# Fitting a nanobody to a long-chain fatty acid–CoA ligase

Let's begin with a proline. It sits in a loop next to a tyrosine, offering a small nonpolar ring at a site otherwise rich in polar and charged side chains. It belongs to our target, a long-chain fatty acid–CoA ligase from Bacteroidota, and our binder is a nanobody of 119 residues.

Here is the target: MLLTASGQNVYPEEIEARLNNLPYVAESVVLLRDLRLVALVYPDMAAVNADQITPEKLDAIMHENRETLNKSVANYEKISAIELVDNEFEKTPKKSIKRFLYS

And here is the starting binder: QVQLVESGGGLVQAGGTLKLSCAASGSSIIPLYMAWYRQAPGKQRELVASIHRRGKIYYADSVKGRFTISKDNAENTLYLRMNSLKPEDTAVYYCKALIRAGGDTDFYWGQGTQVTVSS

Backbone model:
Amino acid sequence: MLLTASGQNVYPEEIEARLNNLPYVAESVVLLRDLRLVALVYPDMAAVNADQITPEKLDAIMHENRETLNKSVANYEKISAIELVDNEFEKTPKKSIKRFLYS
Amino acid sequence: QVQLVESGGGLVQAGGTLKLSCAASGSSIIPLYMAWYRQAPGKQRELVASIHRRGKIYYADSVKGRFTISKDNAENTLYLRMNSLKPEDTAVYYCKALIRAGGDTDFYWGQGTQVTVSS
């Protein structure tokens, strides 16, 4: 659970589940940075490579993914940016993402 | 140049079936990702189902088991077969696609087709 500047509760797992259904998203972590919601995304590199998607085009696709997500959530749940990461997120033995490593 | 045109919407009684089509047209196009979205009055547009060029398919929980997404690569056409329709499926259905045309790869939306399910 994340607490916005306006005192609203945000459940990052719900936003992450929506992001993970968008094109070329494999995993995502939603967190607060400087009072703004940011999504870290590990891309589906198998699909990216198979479709020969360039890094520049992948960034453009992620900008569109952010716009699509933001139309499906409340105003206080909108994410301000998607940032690509190079590696899978580290996980606990129960396969939960270690969110504290990415803050 | 690139256009998406939906068809197949209409009025149907609850429990009925409809098949939506989305034809992608343009010179030398390759659809990489195609999806159906819907928007009911007063609600935000939501992802219903999607299919990646390599065949990976997604369904929203609200339609899983009732709707089937498919595509015809030769015709560049996306389909949505909707079985066991419910009044809450009433919406404008939109086709969205990521399409490579020449040296560019971009997202496109169709104009939408109305589906109305009466009790």
């Amino acid at each position: 659970m994340l607490l916005t500047a306006s005192g609203q509760n945000v459940y990052p797992e719900e936003i992450e589940a929506r992001l993970n259904n968008l094109p070329y998203v494999a995993e995502s972590v939603v967190l607060l940075r400087d009072l703004r919601l940011v999504a870290l995304v590990y891309p589906d590199m198998a699909a990216v490579n198979a479709d020969q998607i360039t890094p520049e085009k992948l960034d453009a696709i992620m900008h569109e993914n952010r716009e699509t997500l933001n139309k499906s959530v409340a105003n206080y749940e909108k994410i301000s940016a998607i940032e690509l990461v190079d590696n899978e997120f580290e996980k606990t033995p129960k396969k939960s993402i270690k969110r504290f490593l990415y803050s | 140049q690139v256009q998406l045109v939906e068809s197949g919407g209409g009025l149907v009684q609850a429990g009925g079936t409809l098949k939506l089509s989305c034809a992608a047209s343009g010179s030398s196009i390759i659809p990489l990702y195609m999806a159906w979205y819907r928007q009911a009055p007063g609600k935000q547009r939501e992802l219903v189902a999607s299919i990646h060029r390599r065949g990976k398919i997604y369904y929203a929980d609200s339609v899983k088991g009732r709707f089937t997404i498919s595509k015809d690569n030769a015709e560049n056409t996306l389909y949505l077969r909707m079985n066991s329709l419910k009044p809450e499926d009433t919406a404008v259905y939109y086709c969205k696609a990521l399409i490579r045309a020449g040296g560019d790869t971009d997202f496109y939306w169709g104009q939408g087709t109305q589906v109305t399910v009466s009790s």

Every structure and binding effect you will meet is a computed prediction, with no measurement behind it. Numbering runs sequentially along each chain and follows no antibody scheme. At each step, a script mutates the best design so far, which we call the current lead.

## Leucine 32 to glutamine

If we change leucine 32 to glutamine in the binder's CDR1, the target is predicted to find it a far looser partner. Leu32 rests against the target's Asp51, whereas the variant has no reliable placement on the target. Although aspartate is charged, this spot may need a nonpolar side chain. We keep the starting design.

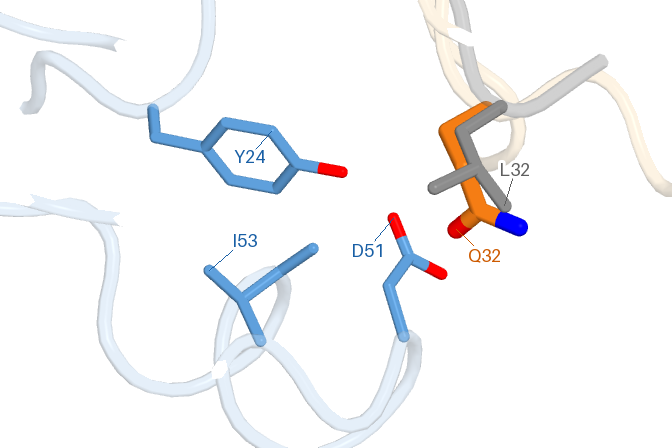
Leucine 32 to glutamine, with the old side chain in gray, the new one in orange, and the target's Tyr24, Asp51 and Ile53 in blue. Dashes in these pictures mark polar contacts in a single prediction; a bond that most other predictions lack is treated as absent in the text.

## Phenylalanine 107 to valine

Should the binder carry phenylalanine 107 to valine in CDR3, its affinity is expected to fall. The ring lies across the target's Pro23, Ile61 and Glu64, spanning a loop and a helix. With valine, which is probably too short for that span, the binding arrangement becomes uncertain. Phenylalanine stays.

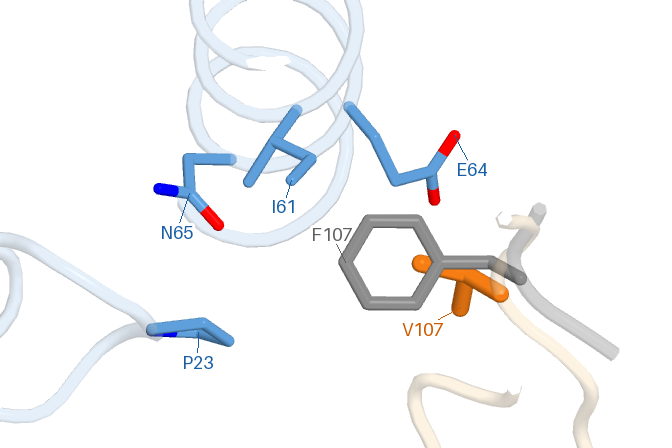
Phenylalanine 107 to valine, beside the target's Pro23, Ile61, Glu64 and Asn65.

## Arginine 100 to aspartate

The arginine 100 to aspartate variant is about level with the current lead in predicted binding. Arg100, in CDR3, hydrogen bonds to the backbone of the target's Asp51, while aspartate makes no lasting contact. So that bond seems to contribute little. With nothing gained, we retain arginine.

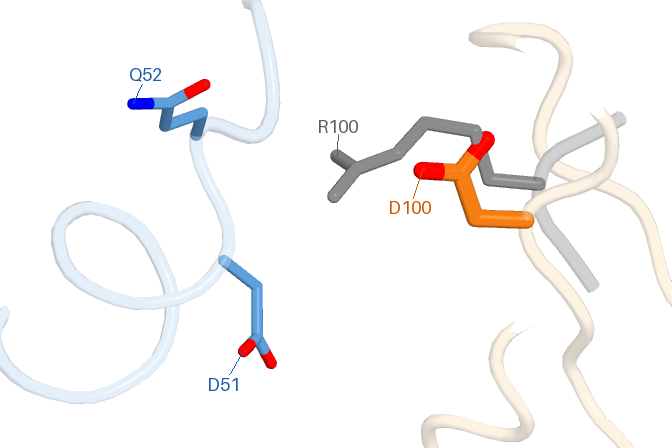
Arginine 100 to aspartate, near the target's Asp51 and Gln52.

## Tyrosine 33 to asparagine and phenylalanine 107 to leucine

There is reason to expect that tyrosine 33 to asparagine, together with phenylalanine 107 to leucine, makes binding much weaker. Both original rings, from CDR1 and CDR3, lean on the target's Pro23, and without them no dependable complex emerges. Aromatic faces generally suit proline, but this step alone cannot divide the blame. We discard the pair.

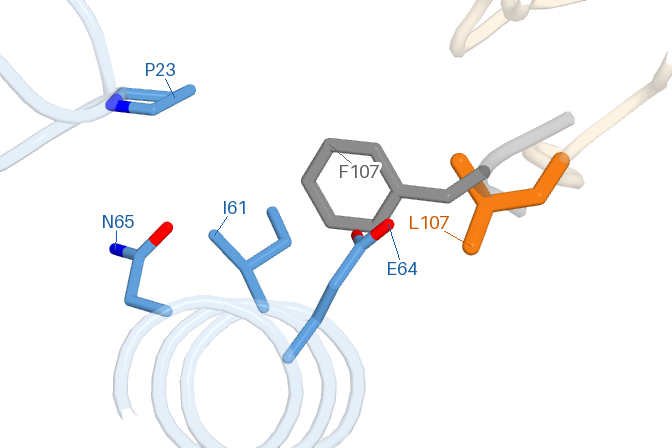
Phenylalanine 107 to leucine, with the target's Pro23, Ile61, Glu64 and Asn65.

## Tyrosine 33 to glutamate and lysine 96 to valine

If tyrosine 33 to glutamate and lysine 96 to valine are engineered in, we expect a far looser partner. The binder's Tyr33 covers the target's Pro23, while Lys96 in CDR3 forms a salt bridge with the target's Glu64 and a hydrogen bond to its Thr68. The variant cannot be placed with confidence. A charge beside the proline could be responsible, as could losing the lysine's amine, and neither mutation goes forward.

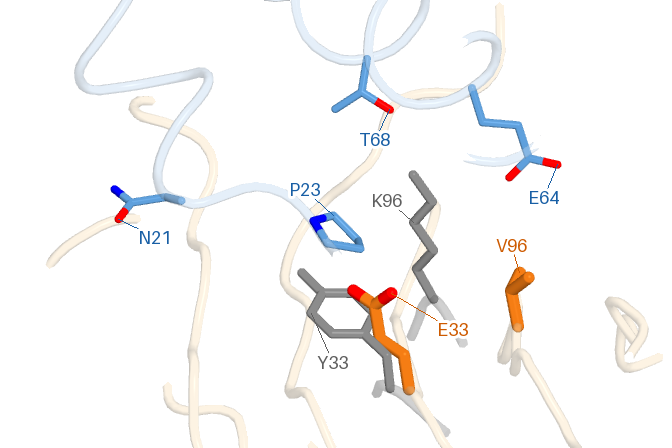
Tyrosine 33 to glutamate and lysine 96 to valine, with the target's Asn21, Pro23, Glu64 and Thr68.

## Phenylalanine 107 to leucine

Should the binder carry phenylalanine 107 to leucine alone, its computed affinity drops sharply. The ring's contacts with the target's Pro23, Ile61 and Glu64 give way to an uncertain arrangement, so this mutation could by itself account for the earlier pair's loss. Leucine and valine are both hydrophobic, which suggests that size and shape matter here too. The current lead stands.

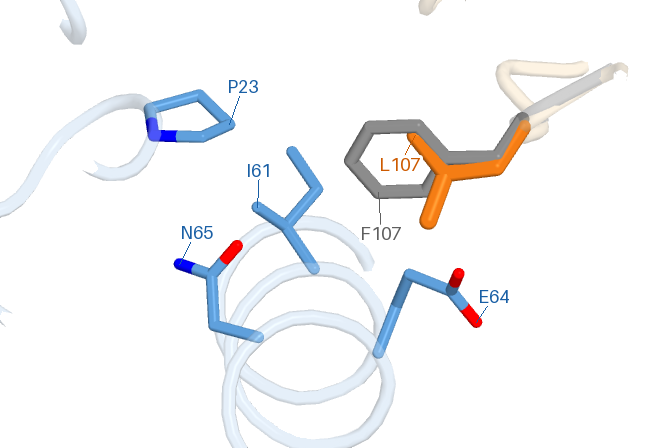
Phenylalanine 107 to leucine, overlaid on the earlier design's pose beside the target's Pro23, Ile61, Glu64 and Asn65.

## Leucine 32 to alanine and tyrosine 58 to histidine

The variant with leucine 32 to alanine and tyrosine 58 to histidine is modelled as a much weaker binder than the current lead. The binder's Leu32 meets the target's Asp51, and Tyr58 in CDR2 touches and hydrogen bonds to the target's Asn21. Both replacements are smaller and may leave gaps, but we have no trustworthy complex in which to check. We take neither.

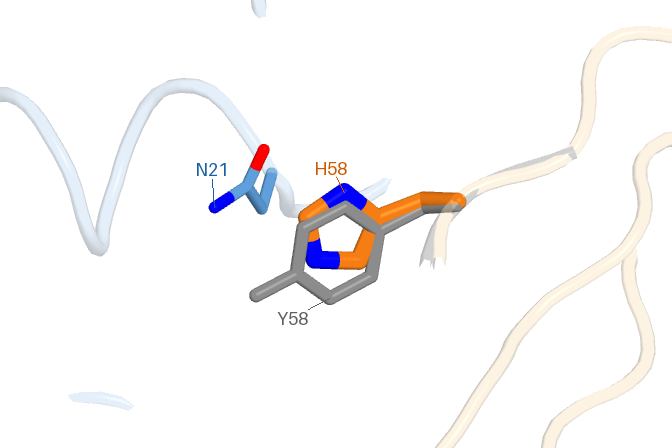
Tyrosine 58 to histidine, overlaid on the earlier design's pose next to the target's Asn21.

## Histidine 52 to lysine

There is reason to expect that histidine 52 to lysine, in CDR2, leaves binding about where it is. Histidine sits against the target's Tyr24 and hydrogen bonds to its Asp51, while lysine only grazes the target's Leu22 and Val25. The histidine's contacts therefore look dispensable, though the current lead is unchanged.

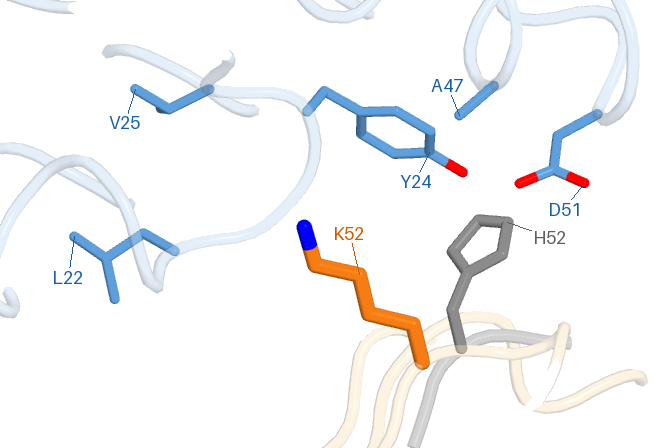
Histidine 52 to lysine, among the target's Leu22, Tyr24, Val25, Ala47 and Asp51.

## Leucine 32 to arginine and arginine 100 to tyrosine

If we introduce leucine 32 to arginine and arginine 100 to tyrosine, the target is predicted to hold the binder far more loosely. Both original residues contact the target's Asp51, and the variant finds no clear way to sit. I suspect position 32, given the earlier results for glutamine there and aspartate at 100, but a bulky tyrosine could bring trouble of its own. We drop both.

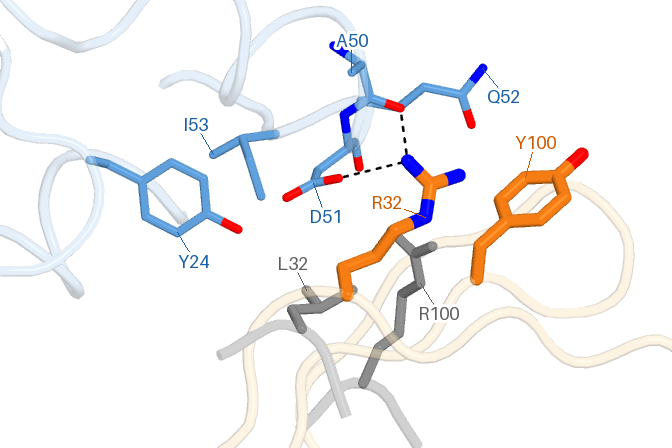
Leucine 32 to arginine and arginine 100 to tyrosine, with the target's Tyr24, Ala50, Asp51, Gln52 and Ile53.

## Tyrosine 33 to tryptophan and tyrosine 58 to asparagine

Should the binder carry tyrosine 33 to tryptophan and tyrosine 58 to asparagine, its predicted affinity rises. Tryptophan keeps the contact with the target's Pro23, perhaps covering it better with a broader ring. Asparagine still touches the target's Asn21, though without the hydrogen bond, and the binder's framework Leu47 now meets that residue too. This step cannot separate the mutations, and both enter the current lead.

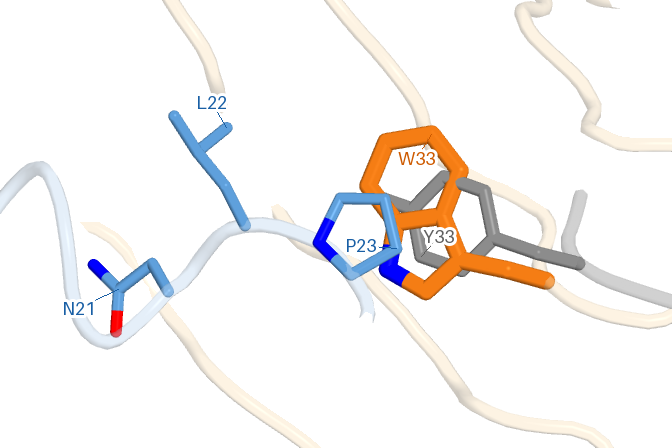
Tyrosine 33 to tryptophan, beside the target's Asn21, Leu22 and Pro23.

## Arginine 100 to glycine and phenylalanine 107 to tyrosine

The variant with arginine 100 to glycine and phenylalanine 107 to tyrosine is computed to bind far more weakly than our new lead. The arginine reaches the backbone of the target's Asp51, and the phenylalanine covers its Pro23, Ile61 and Glu64. After the mutations, the placement is unreliable. Glycine may loosen CDR3, or the added hydroxyl may fit poorly. Neither is kept.

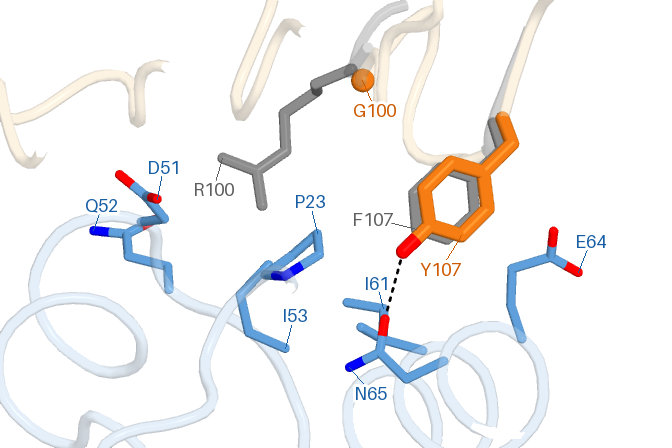
Arginine 100 to glycine and phenylalanine 107 to tyrosine, with target residues including Pro23, Asp51, Ile61 and Glu64.

## Threonine 105 to phenylalanine

There is reason to expect that threonine 105 to phenylalanine, in CDR3, weakens binding. Threonine lies against the target's Lys57 and hydrogen bonds to it through the binder's backbone. Phenylalanine reaches the target's Ile53 and Ile61 as well as Lys57, but the bond disappears. The added nonpolar contact apparently fails to make up for it, so threonine stays.

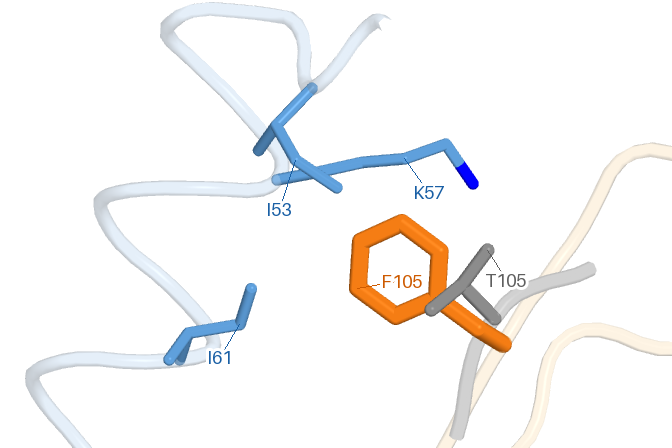
Threonine 105 to phenylalanine, against the target's Ile53, Lys57 and Ile61.

## Serine 50 to leucine

If serine 50 to leucine is built into CDR2, the prediction is a much looser partner. Serine only brushes the target's Asn21. Leucine presses against it, and the binder's Asn58 gains a hydrogen bond to it. But look nearby: the binder's His52 loses its contact with the target's Ala47 and its bond to Asp51. Since lysine is tolerated at 52, those losses may be signs of a wider shift caused by the extra bulk. We keep serine.

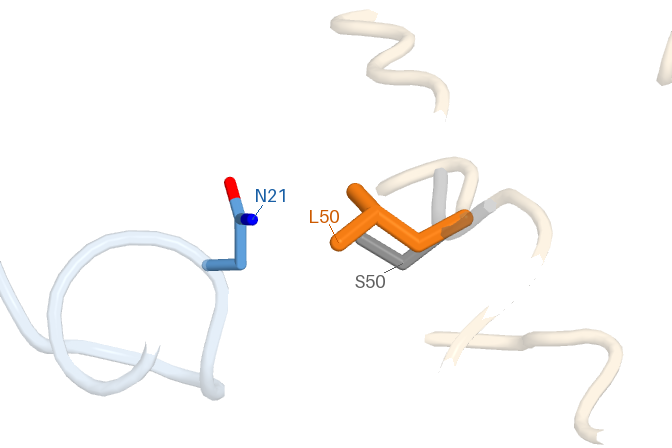
Serine 50 to leucine, next to the target's Asn21.

## Asparagine 58 to tyrosine

Should we return the binder's asparagine 58 to tyrosine, its affinity is expected to fall. Tyrosine keeps the contact with the target's Asn21 and restores the hydrogen bond, so the contacts do not explain the result. We do learn that, with Trp33 in the binder, asparagine makes its own contribution, and it remains in the current lead.

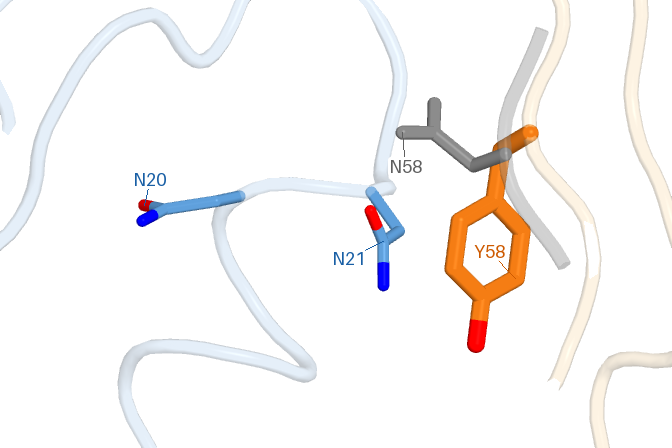
Asparagine 58 to tyrosine, near the target's Asn20 and Asn21.

## Arginine 54 to methionine

The arginine 54 to methionine variant is predicted to be a stronger binder than the current lead. In CDR2, arginine rests on the target's Ala50, which methionine scarcely reaches. The benefit may come from the neighbours: the binder's Arg53 gains a hydrogen bond to that alanine's backbone, and its Lys56 gains a salt bridge with the target's Asp44. We carry methionine forward.

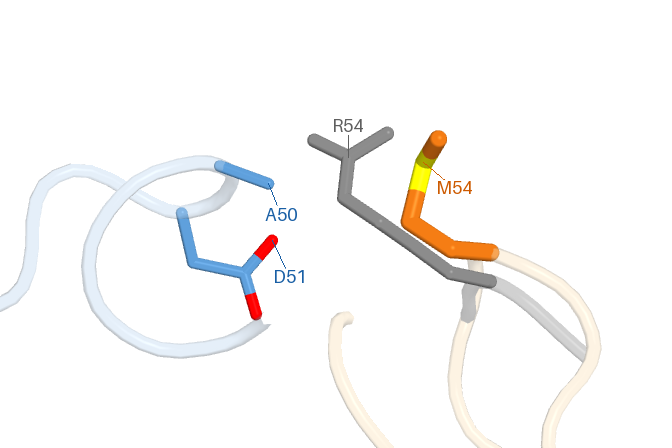
Arginine 54 to methionine, beside the target's Ala50 and Asp51.

## Threonine 105 to phenylalanine, alongside methionine 54

There is reason to expect that threonine 105 to phenylalanine weakens binding in this lead too. Again the ring adds contact with the target's Ile53 and Ile61 and gives up the backbone bond to its Lys57. This time the binder's Asp104 forms a salt bridge with that lysine, and its His52 meets the target's Tyr24. Even these additions seem insufficient, and we stay with threonine.

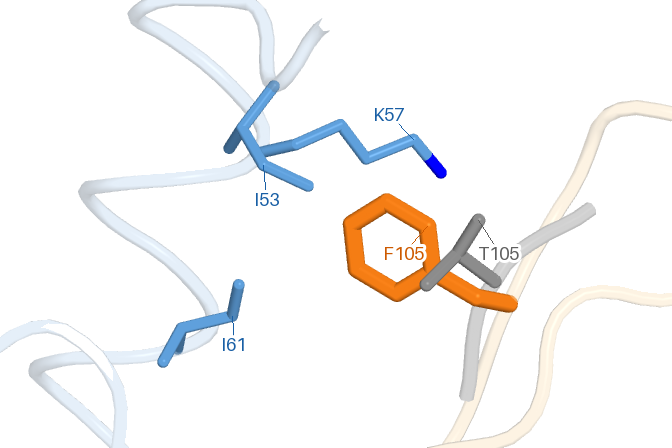
Threonine 105 to phenylalanine, with the target's Ile53, Lys57 and Ile61.

## Serine 28 to glycine and histidine 52 to asparagine

If serine 28 to glycine and histidine 52 to asparagine are engineered in, the target is predicted to find the binder a tighter partner. Position 28, in CDR1, makes no persistent contact before or after. At 52, histidine's contact with the target's Ala47 and bond to Asp51 give way to a light touch on its Asp44 and Ala47. Meanwhile, the binder's Met54 settles onto the target's Ala46, Ala47 and Ala50. The smaller asparagine may make room for that, although glycine could also contribute. Both join the current lead.

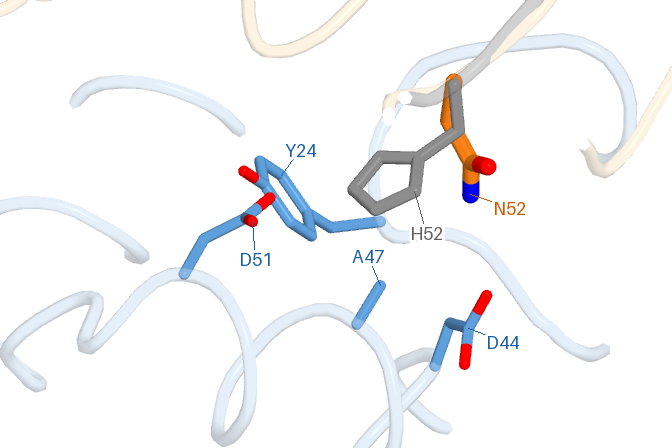
Histidine 52 to asparagine, among the target's Tyr24, Asp44, Ala47 and Asp51.

## The mutations together

That lead is our best design overall: QVQLVESGGGLVQAGGTLKLSCAASGSGIIPLWMAWYRQAPGKQRELVASINRMGKINYADSVKGRFTISKDNAENTLYLRMNSLKPEDTAVYYCKALIRAGGDTDFYWGQGTQVTVSS

It carries serine 28 to glycine, tyrosine 33 to tryptophan, histidine 52 to asparagine, arginine 54 to methionine and tyrosine 58 to asparagine. Its predicted binding is far better than the starting design's, and its interface is modelled with confidence.

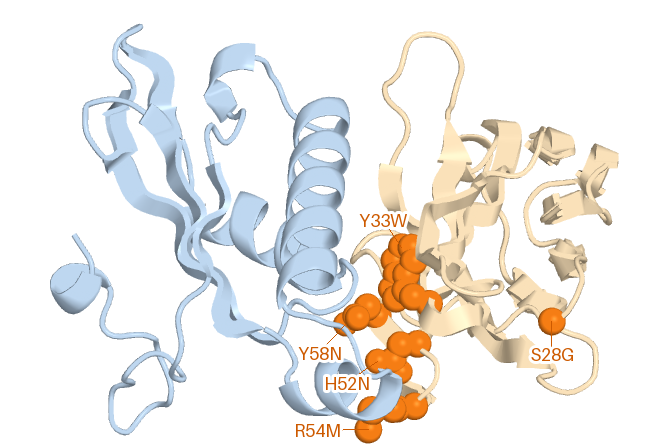
The whole final complex, with the target in pale blue, the binder in pale orange and the side chains that differ from the start as orange spheres.

So what does this target want? The predictions favor aromatic rings around its Pro23, supplied here by the binder's Trp33 and especially Phe107, along with leucine at binder position 32 against the target's Asp51. In CDR2, they favor compact polar residues at 50 and 58, possibly also at 52, and methionine at 54 facing the target's helical alanines.

Polar contacts surround that core. The binder's Arg53, Lys56 and Lys96 pair with the target's Asp51, Asp44 and Glu64, respectively, and its Thr105 keeps a backbone bond to the target's Lys57. The binder's Tyr37, Gln44, Leu47 and Leu98 also touch the target, though no step tests them.

The predictions argue against smaller aliphatic side chains at binder position 107, a polar replacement at 32, added bulk at 50 or 105, and tyrosine at 58. They favor judging the interface as a whole, because an extra contact at the mutated residue can still come with weaker predicted binding.